# Mutating a minibinder against a Pedobacter Lrp/AsnC regulator

The target is an Lrp/AsnC family transcriptional regulator from Pedobacter.

Target sequence: MNGLDTTDINILNLIQNDAQLTHKEISWKTNKSLSAIQVRIRKLQEIGIIKKFVTLLDRNKVGKELAVFTAIKLSNCGQEALLEFQQHVVAFEEVMECYHMSGVKDFLLKVVVSDMGAYNLFIMERLSLVPHIGGVESLFVISESKHETAYKLKLPQ

Starting binder: GEAARRRIVELTVPALDPDGREPFPVTHRISLSDFLELVERDPEGWAQHPEAVAELDRLARAAR

A model of the two together, with the target as the first chain:
């Protein structure tokens, strides 16, 4: 992304790892004035580089212990069917991620629920009502060795 | 043995619309060792799946 300078990159690297840093703390860490930091963060939000601030939870500790990558093959992969399928599944709270995939399957969903009973209910009461599904393959997450949200951004030279 | 525990178990569960007119298959693809771990984590949830119970019965007989 052109147009970001060293200070912008330093801000992004800091806040991706700890969004609770105050603008004053960021000012200290970047050696820039508080007002400069505030202006830069506002700009980064306005141009959409900063999408939103969120808190990450340990899903196991909040009772969301089962994650499943659910691969979907549509029975009809015309453009209209793809859009209709997407519109339905992105509305489901259990669906944390939805990807249109290249290859044999058309979509890959990350489904997060409490347990296998809840996953079966998701299939029976949510997914089964979505048009154009030809088949579903479940791939269960056994462990999450890495789940990183911070992009390491290189400083410009 | 160890090769059998790495075998992929495919459990097929029908997902039917409310009237069962347009079913599509739902296949759970799990290595045997991972399946046993998932069952240990949630035995009641998996006990409700007849094909999962059948697979556990096959494994118990094969281990004798």
């Amino acid at each position: 992304m052109n147009g970001l300078d060293t200070t912008d990159i330093n801000i992004l690297n800091l806040i991706q790892n700890d969004a609770q840093l105050t603008h004053k703390e960021i000012s200290w860490k970047t050696n820039k004035s508080l007002s400069a930091i505030q202006v830069r963060i506002r700009k980064l939000q306005e141009i959409g580089i900063i999408k939103k601030f969120v808190t990450l939870l340990d899903r196991n500790k909040v009772g969301k212990e089962l994650a499943v990558f659910t691969a979907i093959k549509l029975s009809n992969c015309g453009q209209e069917a793809l859009l209709e399928f997407q519109q339905h599944v992105v509305a489901f709270e259990e669906v944390m991620e939805c990807y249109h995939m290249s290859g044999v399957k058309d979509f890959l969903l990350k489904v997060v629920v409490s347990d296998m009973g809840a996953y079966n209910l998701f299939i029976m009461e949510r997914l089964s009502l979505v048009p154009h599904i030809g088949g579903v393959e479940s791939l269960f997450v056994i462990s999450e060795s890495k789940h990183e949200t911070a992009y390491k951004l290189k400083l410009p030279q | 043995g160890e090769a059998a525990r790495r075998r992929i178990v495919e459990l097929t569960v029908p997902a039917l619309d409310p009237d069962g007119r347009e079913p599509f298959p739902v296949t759970h693809r799990i290595s045997l060792s991972d399946f046993l771990e998932l069952v240990e984590r949630d035995p009641e949830g998996w006990a409700q799946h007849p094909e999962a119970v059948a697979e556990l019965d096959r494994l118990a007989r094969a281990a004798r």

All structures, and all verdicts on whether a mutation strengthens, weakens or preserves binding, are computed rather than measured.

## Step 1

Problem: In the binder's second strand, Pro23 has no stable target contact, while Phe24 rests on target Ser128, Ile133 and Val136. What does Pro23Arg + Phe24Tyr do?

Solution: It outperforms the start in silico and becomes the baseline. Arg23 hydrogen-bonds to the backbone of target Ser128 and Val130, and Tyr24 lies along target Ile133 through Val136, while binder Pro18 leaves target Leu129. The added hydrogen bonds may help, but neither mutation is tested alone.

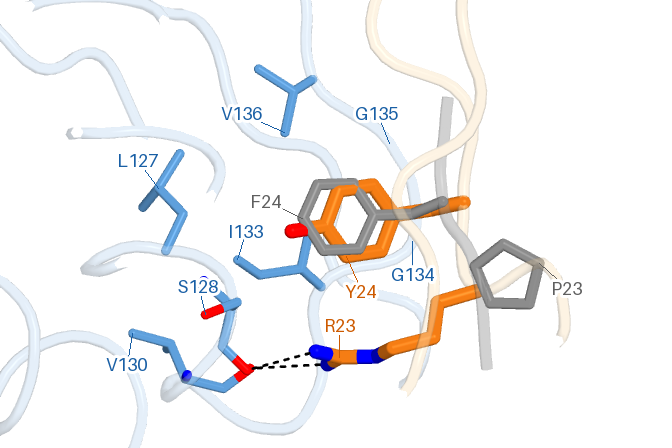
Pro23Arg + Phe24Tyr near target Ser128, Val130 and Ile133, with old side chains gray, new ones orange and target residues blue. Each close-up shows one of several predicted models, with close polar atoms joined by dashes; a bond that most other predictions lack is treated as absent in the text.

## Step 2

Problem: Binder His28, on the same strand, nestles against target Met116, Tyr119 and Phe140 and hydrogen-bonds to Ser138. Loop residue Gln48 grazes target Gly117 and Asn120. How does His28Asp + Gln48Ile fare?

Solution: It ranks far lower, with no reliable binding pose. A carboxylate is probably costly in His28's largely hydrophobic surroundings.

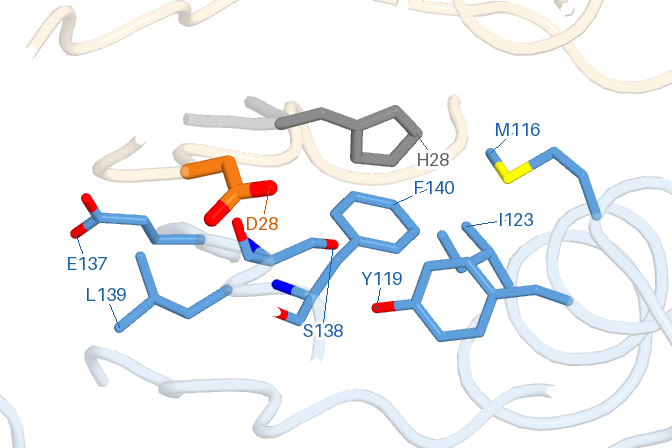
His28Asp, overlaid on the earlier pose, near target Met116, Tyr119 and Phe140.

## Step 3

Problem: Binder Arg23 bonds to the target's backbone. Arg29 forms a salt bridge with target Glu137 and pairs backbones with Ser138, while helical Leu38 touches target Phe140 and Ile142. What follows from Arg23Ala + Arg29Pro + Leu38Ala?

Solution: The predicted loss is large, and the binder's placement becomes uncertain. Proline lacks the amide hydrogen used in strand pairing, though both alanines could also contribute by removing contacts.

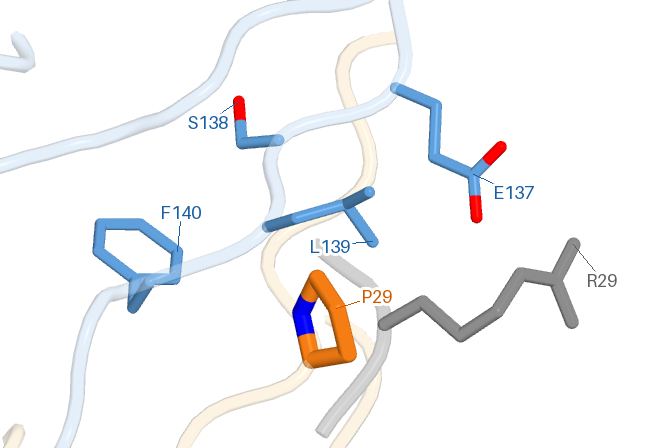
Arg29Pro beside target Glu137 and Ser138.

## Step 4

Problem: Binder His28 both packs against the target and hydrogen-bonds to it, whereas loop residue His49 has no lasting contact. How does His28Leu + His49Phe compare?

Solution: Computed binding drops sharply, leaving no dependable pose. Leucine cannot make histidine's bond to target Ser138, so hydrophobicity alone may be insufficient here.

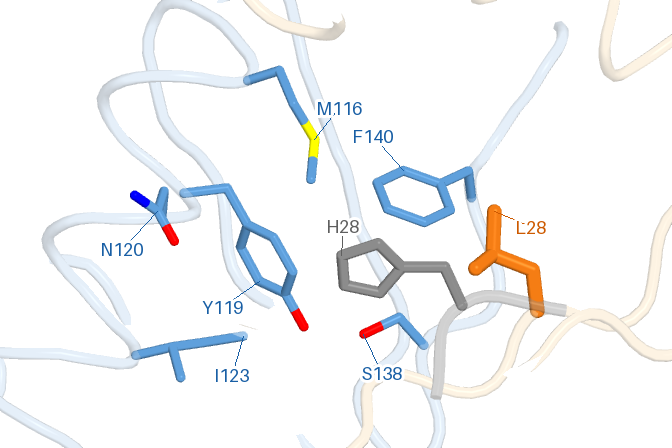
His28Leu among target Met116, Tyr119, Ser138 and Phe140.

## Step 5

Problem: Glu37, in the binder's second helix, only brushes target Ile142, and His49 has no steady partner. Does Glu37Asp + His49Lys matter?

Solution: It underperforms badly in silico. Neither new residue holds a contact. Despite some new contacts elsewhere, binder Leu38 and Trp46 lose target Phe140, and Asp42 loses its bond to target Met116. The damage appears indirect, and its origin is unclear.

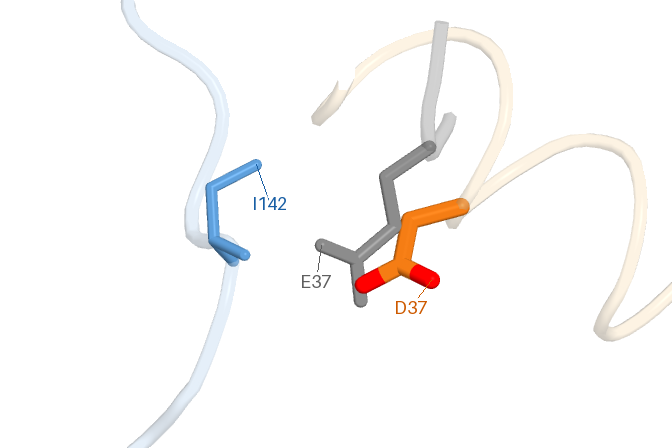
Glu37Asp near target Ile142.

## Step 6

Problem: Binder Arg29 pairs with target Glu137, and helical Arg41 hydrogen-bonds to the backbone of target Ile142. What happens with Arg29Met + Arg41Gln?

Solution: The pair is predicted to be very harmful, and no trustworthy pose emerges. Removing both positive charges may weaken attraction to nearby target acids, but neither mutation can be singled out.

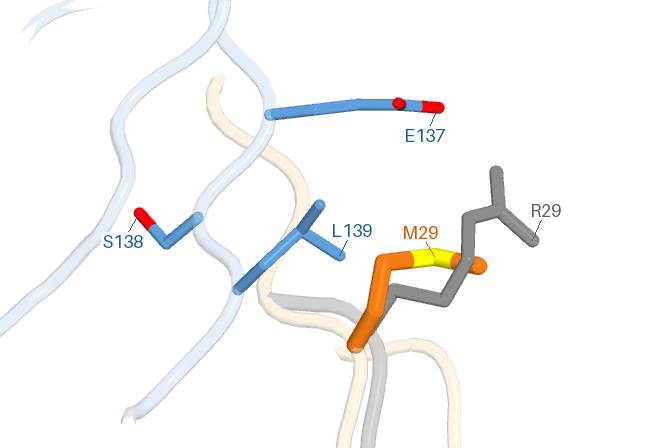
Arg29Met beside target Glu137 and Leu139.

## Step 7

Problem: Binder Trp46, in a loop, covers target Met116 and Phe140, while Arg23 bonds to target Ser128 and Val130. Where does Arg23Ala + Trp46Phe rank?

Solution: It ranks far lower and cannot be placed reliably. The smaller ring may cover too little hydrophobic surface, although the loss of Arg23 confounds that reading.

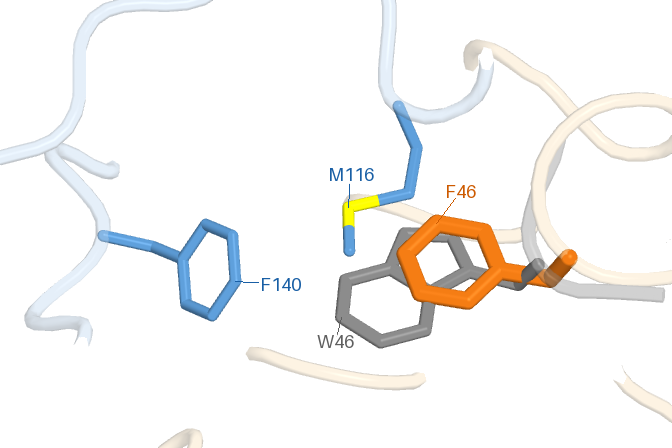
Trp46Phe with target Met116 and Phe140.

## Step 8

Problem: Ala15, in the binder's first strand, has no stable contact, and Tyr24 lies along target Ile133 through Val136. What does Ala15Val + Tyr24Phe bring?

Solution: It brings a predicted gain and becomes the baseline. Val15 reaches target Ser128, while Phe24 trades target Gly135 for Leu127. Better nonpolar packing from either mutation could explain this.

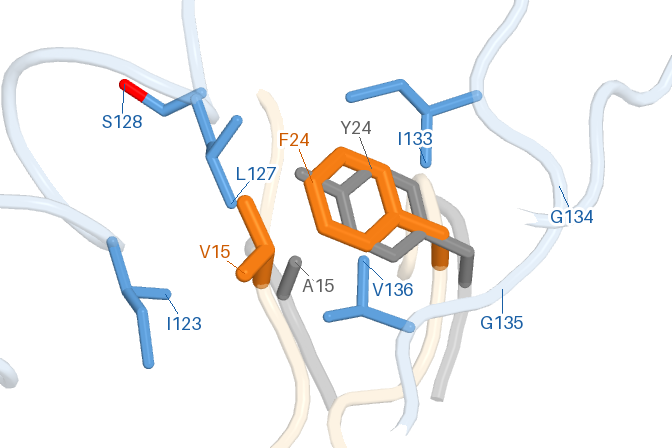
Ala15Val + Tyr24Phe near target Leu127, Ser128 and Ile133.

## Step 9

Problem: Binder Phe24 touches target Leu127, Ile133, Gly134 and Val136, His28 bonds to target Ser138, and loop residue Gly45 skims target Met116 and Gly117. How does Phe24Ile + His28Ile + Gly45Ala perform?

Solution: Computed binding goes down steeply, without a credible pose. Branched side chains may be poor substitutes for the flat rings, and alanine could strain the loop.

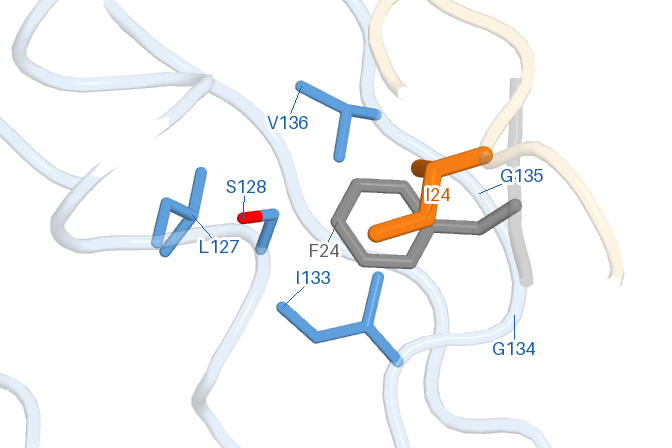
Phe24Ile near target Leu127, Ile133 and Val136.

## Step 10

Problem: Binder Arg23 bonds to target Ser128 and Val130, and Glu37 grazes target Ile142. What is the effect of Arg23Asp + Glu37Leu?

Solution: It is predicted to be harmless, ranking about level, and the baseline stays. Asp23 only brushes target Ser128 and Ile133, Leu37 remains peripheral, and Phe24 gains target Ser128. Arg23's hydrogen bonds therefore look dispensable.

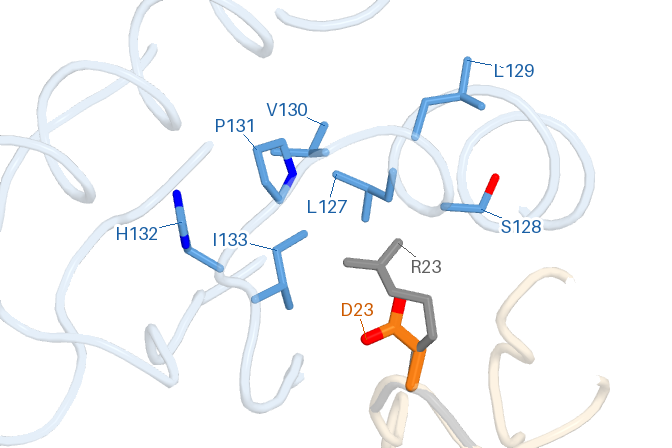
Arg23Asp beside target Ser128, Val130 and Ile133.

## Step 11

Problem: Binder loop residue Arg7 has no regular partner, while Trp46 spans target Met116 and Phe140. What comes of Arg7Ser + Trp46Phe?

Solution: A large predicted loss follows. Ser7 makes no stable contact, Phe46 keeps only target Met116, and binder Asp42 loses its bond to that residue. Together with step 7, this suggests that tryptophan's reach matters.

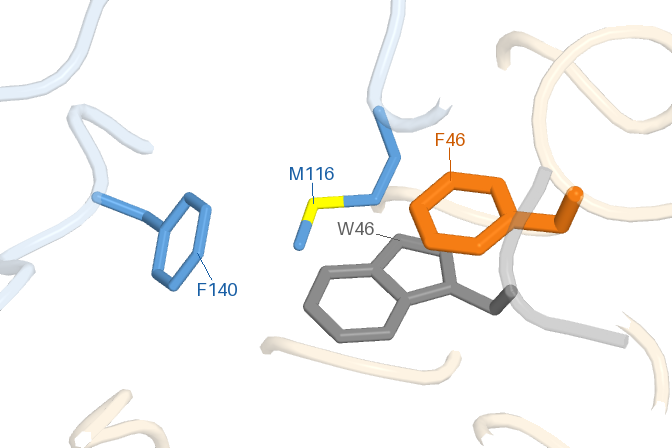
Trp46Phe beside target Met116 and Phe140.

## Step 12

Problem: Binder strand residue Ile30 touches target Phe140. Loop residue Asp42 bonds to the backbone of target Met116 but sits near the like-charged Asp115, and helical Ala52 has no steady contact. How does Ile30Ala + Asp42Trp + Ala52Phe fare?

Solution: It ranks higher and becomes the baseline. Trp42 spreads over target Glu65, Leu66, Asp115 and Met116, while Ala30 and Phe52 hold no contacts. Binder Arg41 switches from target Ile142 to a salt bridge with Glu65, and Gly45 bonds to target Asn120. Added packing and relieved repulsion may contribute, but no mutation is isolated.

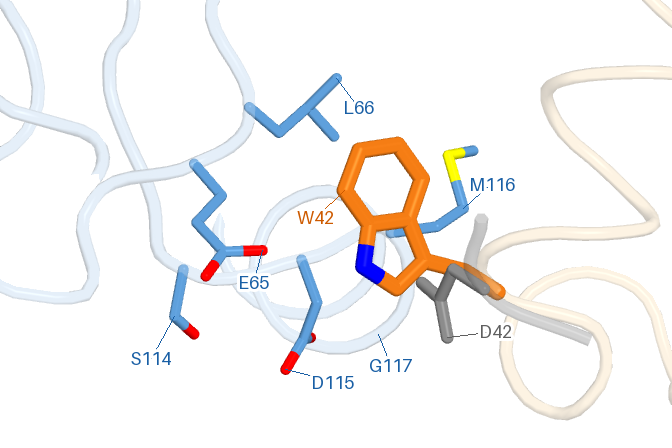
Asp42Trp among target Glu65, Leu66, Asp115 and Met116.

## Step 13

Problem: Binder Phe24 fills the patch around target Leu127 and Ile133, and Trp46 spans target Met116 and Phe140. What does Phe24Leu + Trp46Met do?

Solution: It underperforms heavily in silico. Leu24 loses target Leu127 and Gly134, and Met46 loses target Phe140. Both sites seem to suit broad aromatic surfaces.

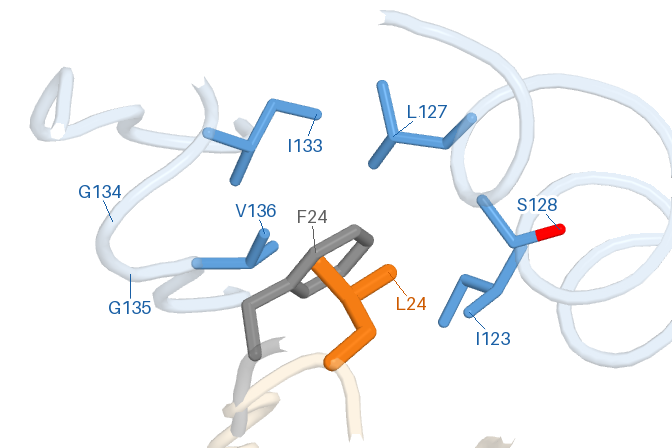
Phe24Leu near target Leu127, Ile133 and Val136.

## Step 14

Problem: Beside binder Phe24 and its contact with target Leu127, Pro25 rests on target Gly135, and Val26 on target Ile123 and Val136. How does Phe24Tyr + Pro25Ala + Val26Asn compare?

Solution: Computed binding falls far. Tyr24 loses target Leu127, Ala25 keeps only its backbone pairing, and Asn26 bonds to target Ser138 but leaves Ile123. Binder His28 also loses target Met116 and Tyr119. Since an earlier baseline carries Tyr24, the likelier causes are a polar residue at hydrophobic position 26 and the missing proline ring.

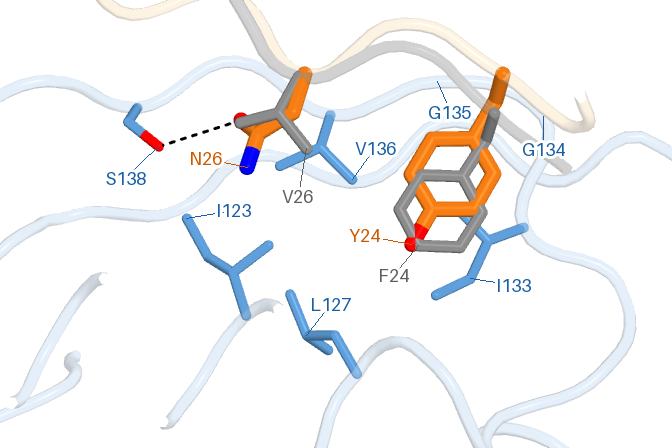
Phe24Tyr + Val26Asn near target Ile123, Val136 and Ser138.

## Step 15

Problem: Ala4, in the binder's first helix, has no stable contact, Arg23 bonds to the target's backbone, and Trp42 covers the patch around target Leu66. Where does Ala4Gly + Arg23Leu + Trp42Asp rank?

Solution: Predicted binding is about unchanged, and the baseline stays. Gly4 holds no contact, Leu23 touches target Ser128, and Asp42 and Arg41 regain their bonds to the target's backbone. These may compensate for the lost ring, so Trp42 cannot take sole credit for step 12.

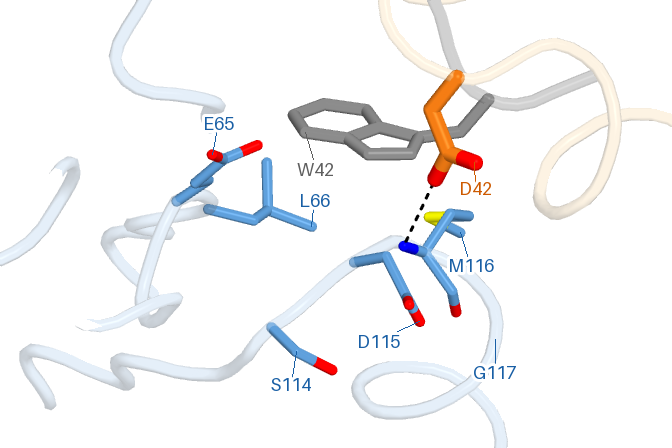
Trp42Asp near target Leu66, Asp115 and Met116.

## Step 16

Problem: Binder Phe24 lies against target Leu127, Ile133 and Val136, while Arg29 pairs with target Glu137 and touches Leu139. What results from Phe24Thr + Arg29Glu?

Solution: It is predicted to be very harmful, with no convincing pose. Lost aromatic packing or repulsion from target Glu137 could be responsible.

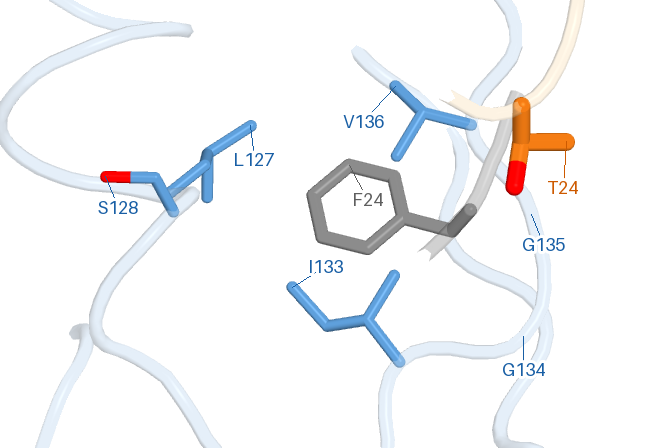
Phe24Thr, overlaid on the earlier pose, near target Leu127, Ile133 and Val136.

## Step 17

Problem: Binder Arg29 has its salt bridge to target Glu137, and Glu37 skims target Ile142. How does Arg29Glu + Glu37Ser perform?

Solution: Computed binding holds about level, and the baseline stays. Glu29 sits near target Glu137 yet keeps the backbone pairing with Ser138 and the packing against Leu139, while Ser37 has no stable contact. The salt bridge appears optional, which points to Phe24Thr in step 16.

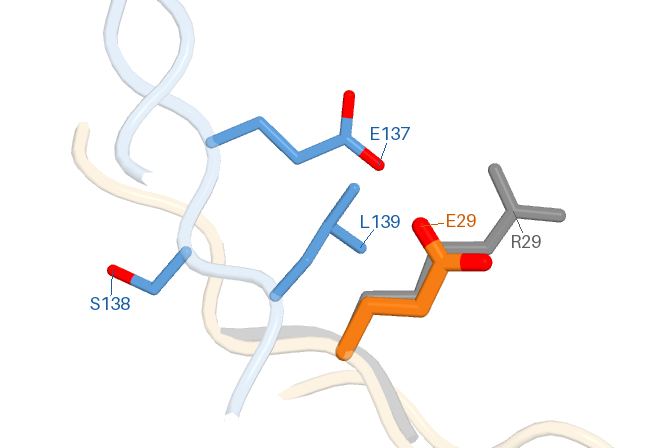
Arg29Glu beside target Glu137, Ser138 and Leu139.

## What the target wants

The best design comes from step 12 and far outperforms the start in silico, with a confidently modelled interface. It carries Ala15Val + Pro23Arg + Ile30Ala + Asp42Trp + Ala52Phe.

Final binder: GEAARRRIVELTVPVLDPDGRERFPVTHRASLSDFLELVERWPEGWAQHPEFVAELDRLARAAR

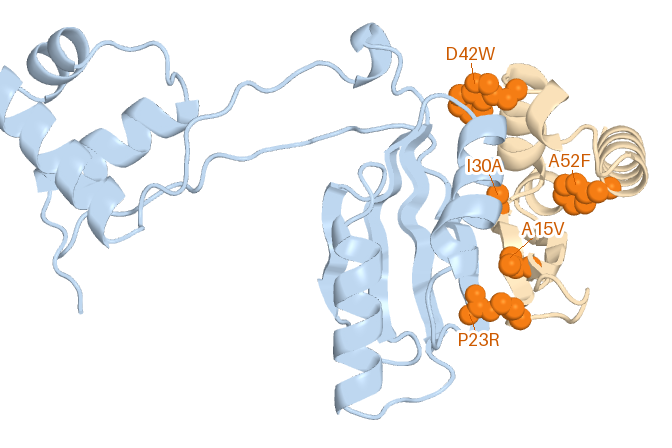
The final complex, with the target pale blue, the binder pale orange and side chains that differ from the start as orange spheres.

The predictions favor a binder strand whose residues 25, 27 and 29 pair backbones with target Val136 and Ser138. Along it, they favor an aromatic ring at 24 against target Ile133 and Val136, a nonpolar residue at 26 against target Ile123, and histidine at 28 for both packing and hydrogen bonding. Tryptophan at binder position 46 is preferred for covering target Met116 and Phe140, with Leu38 alongside.

Binder position 23 accepts varied side chains, 29 accepts either charge, and 42 accepts tryptophan or aspartate. Although every step combines mutations, the predictions argue against removing the rings at 24 and 28, shrinking Trp46, making 26 polar or placing proline at 29.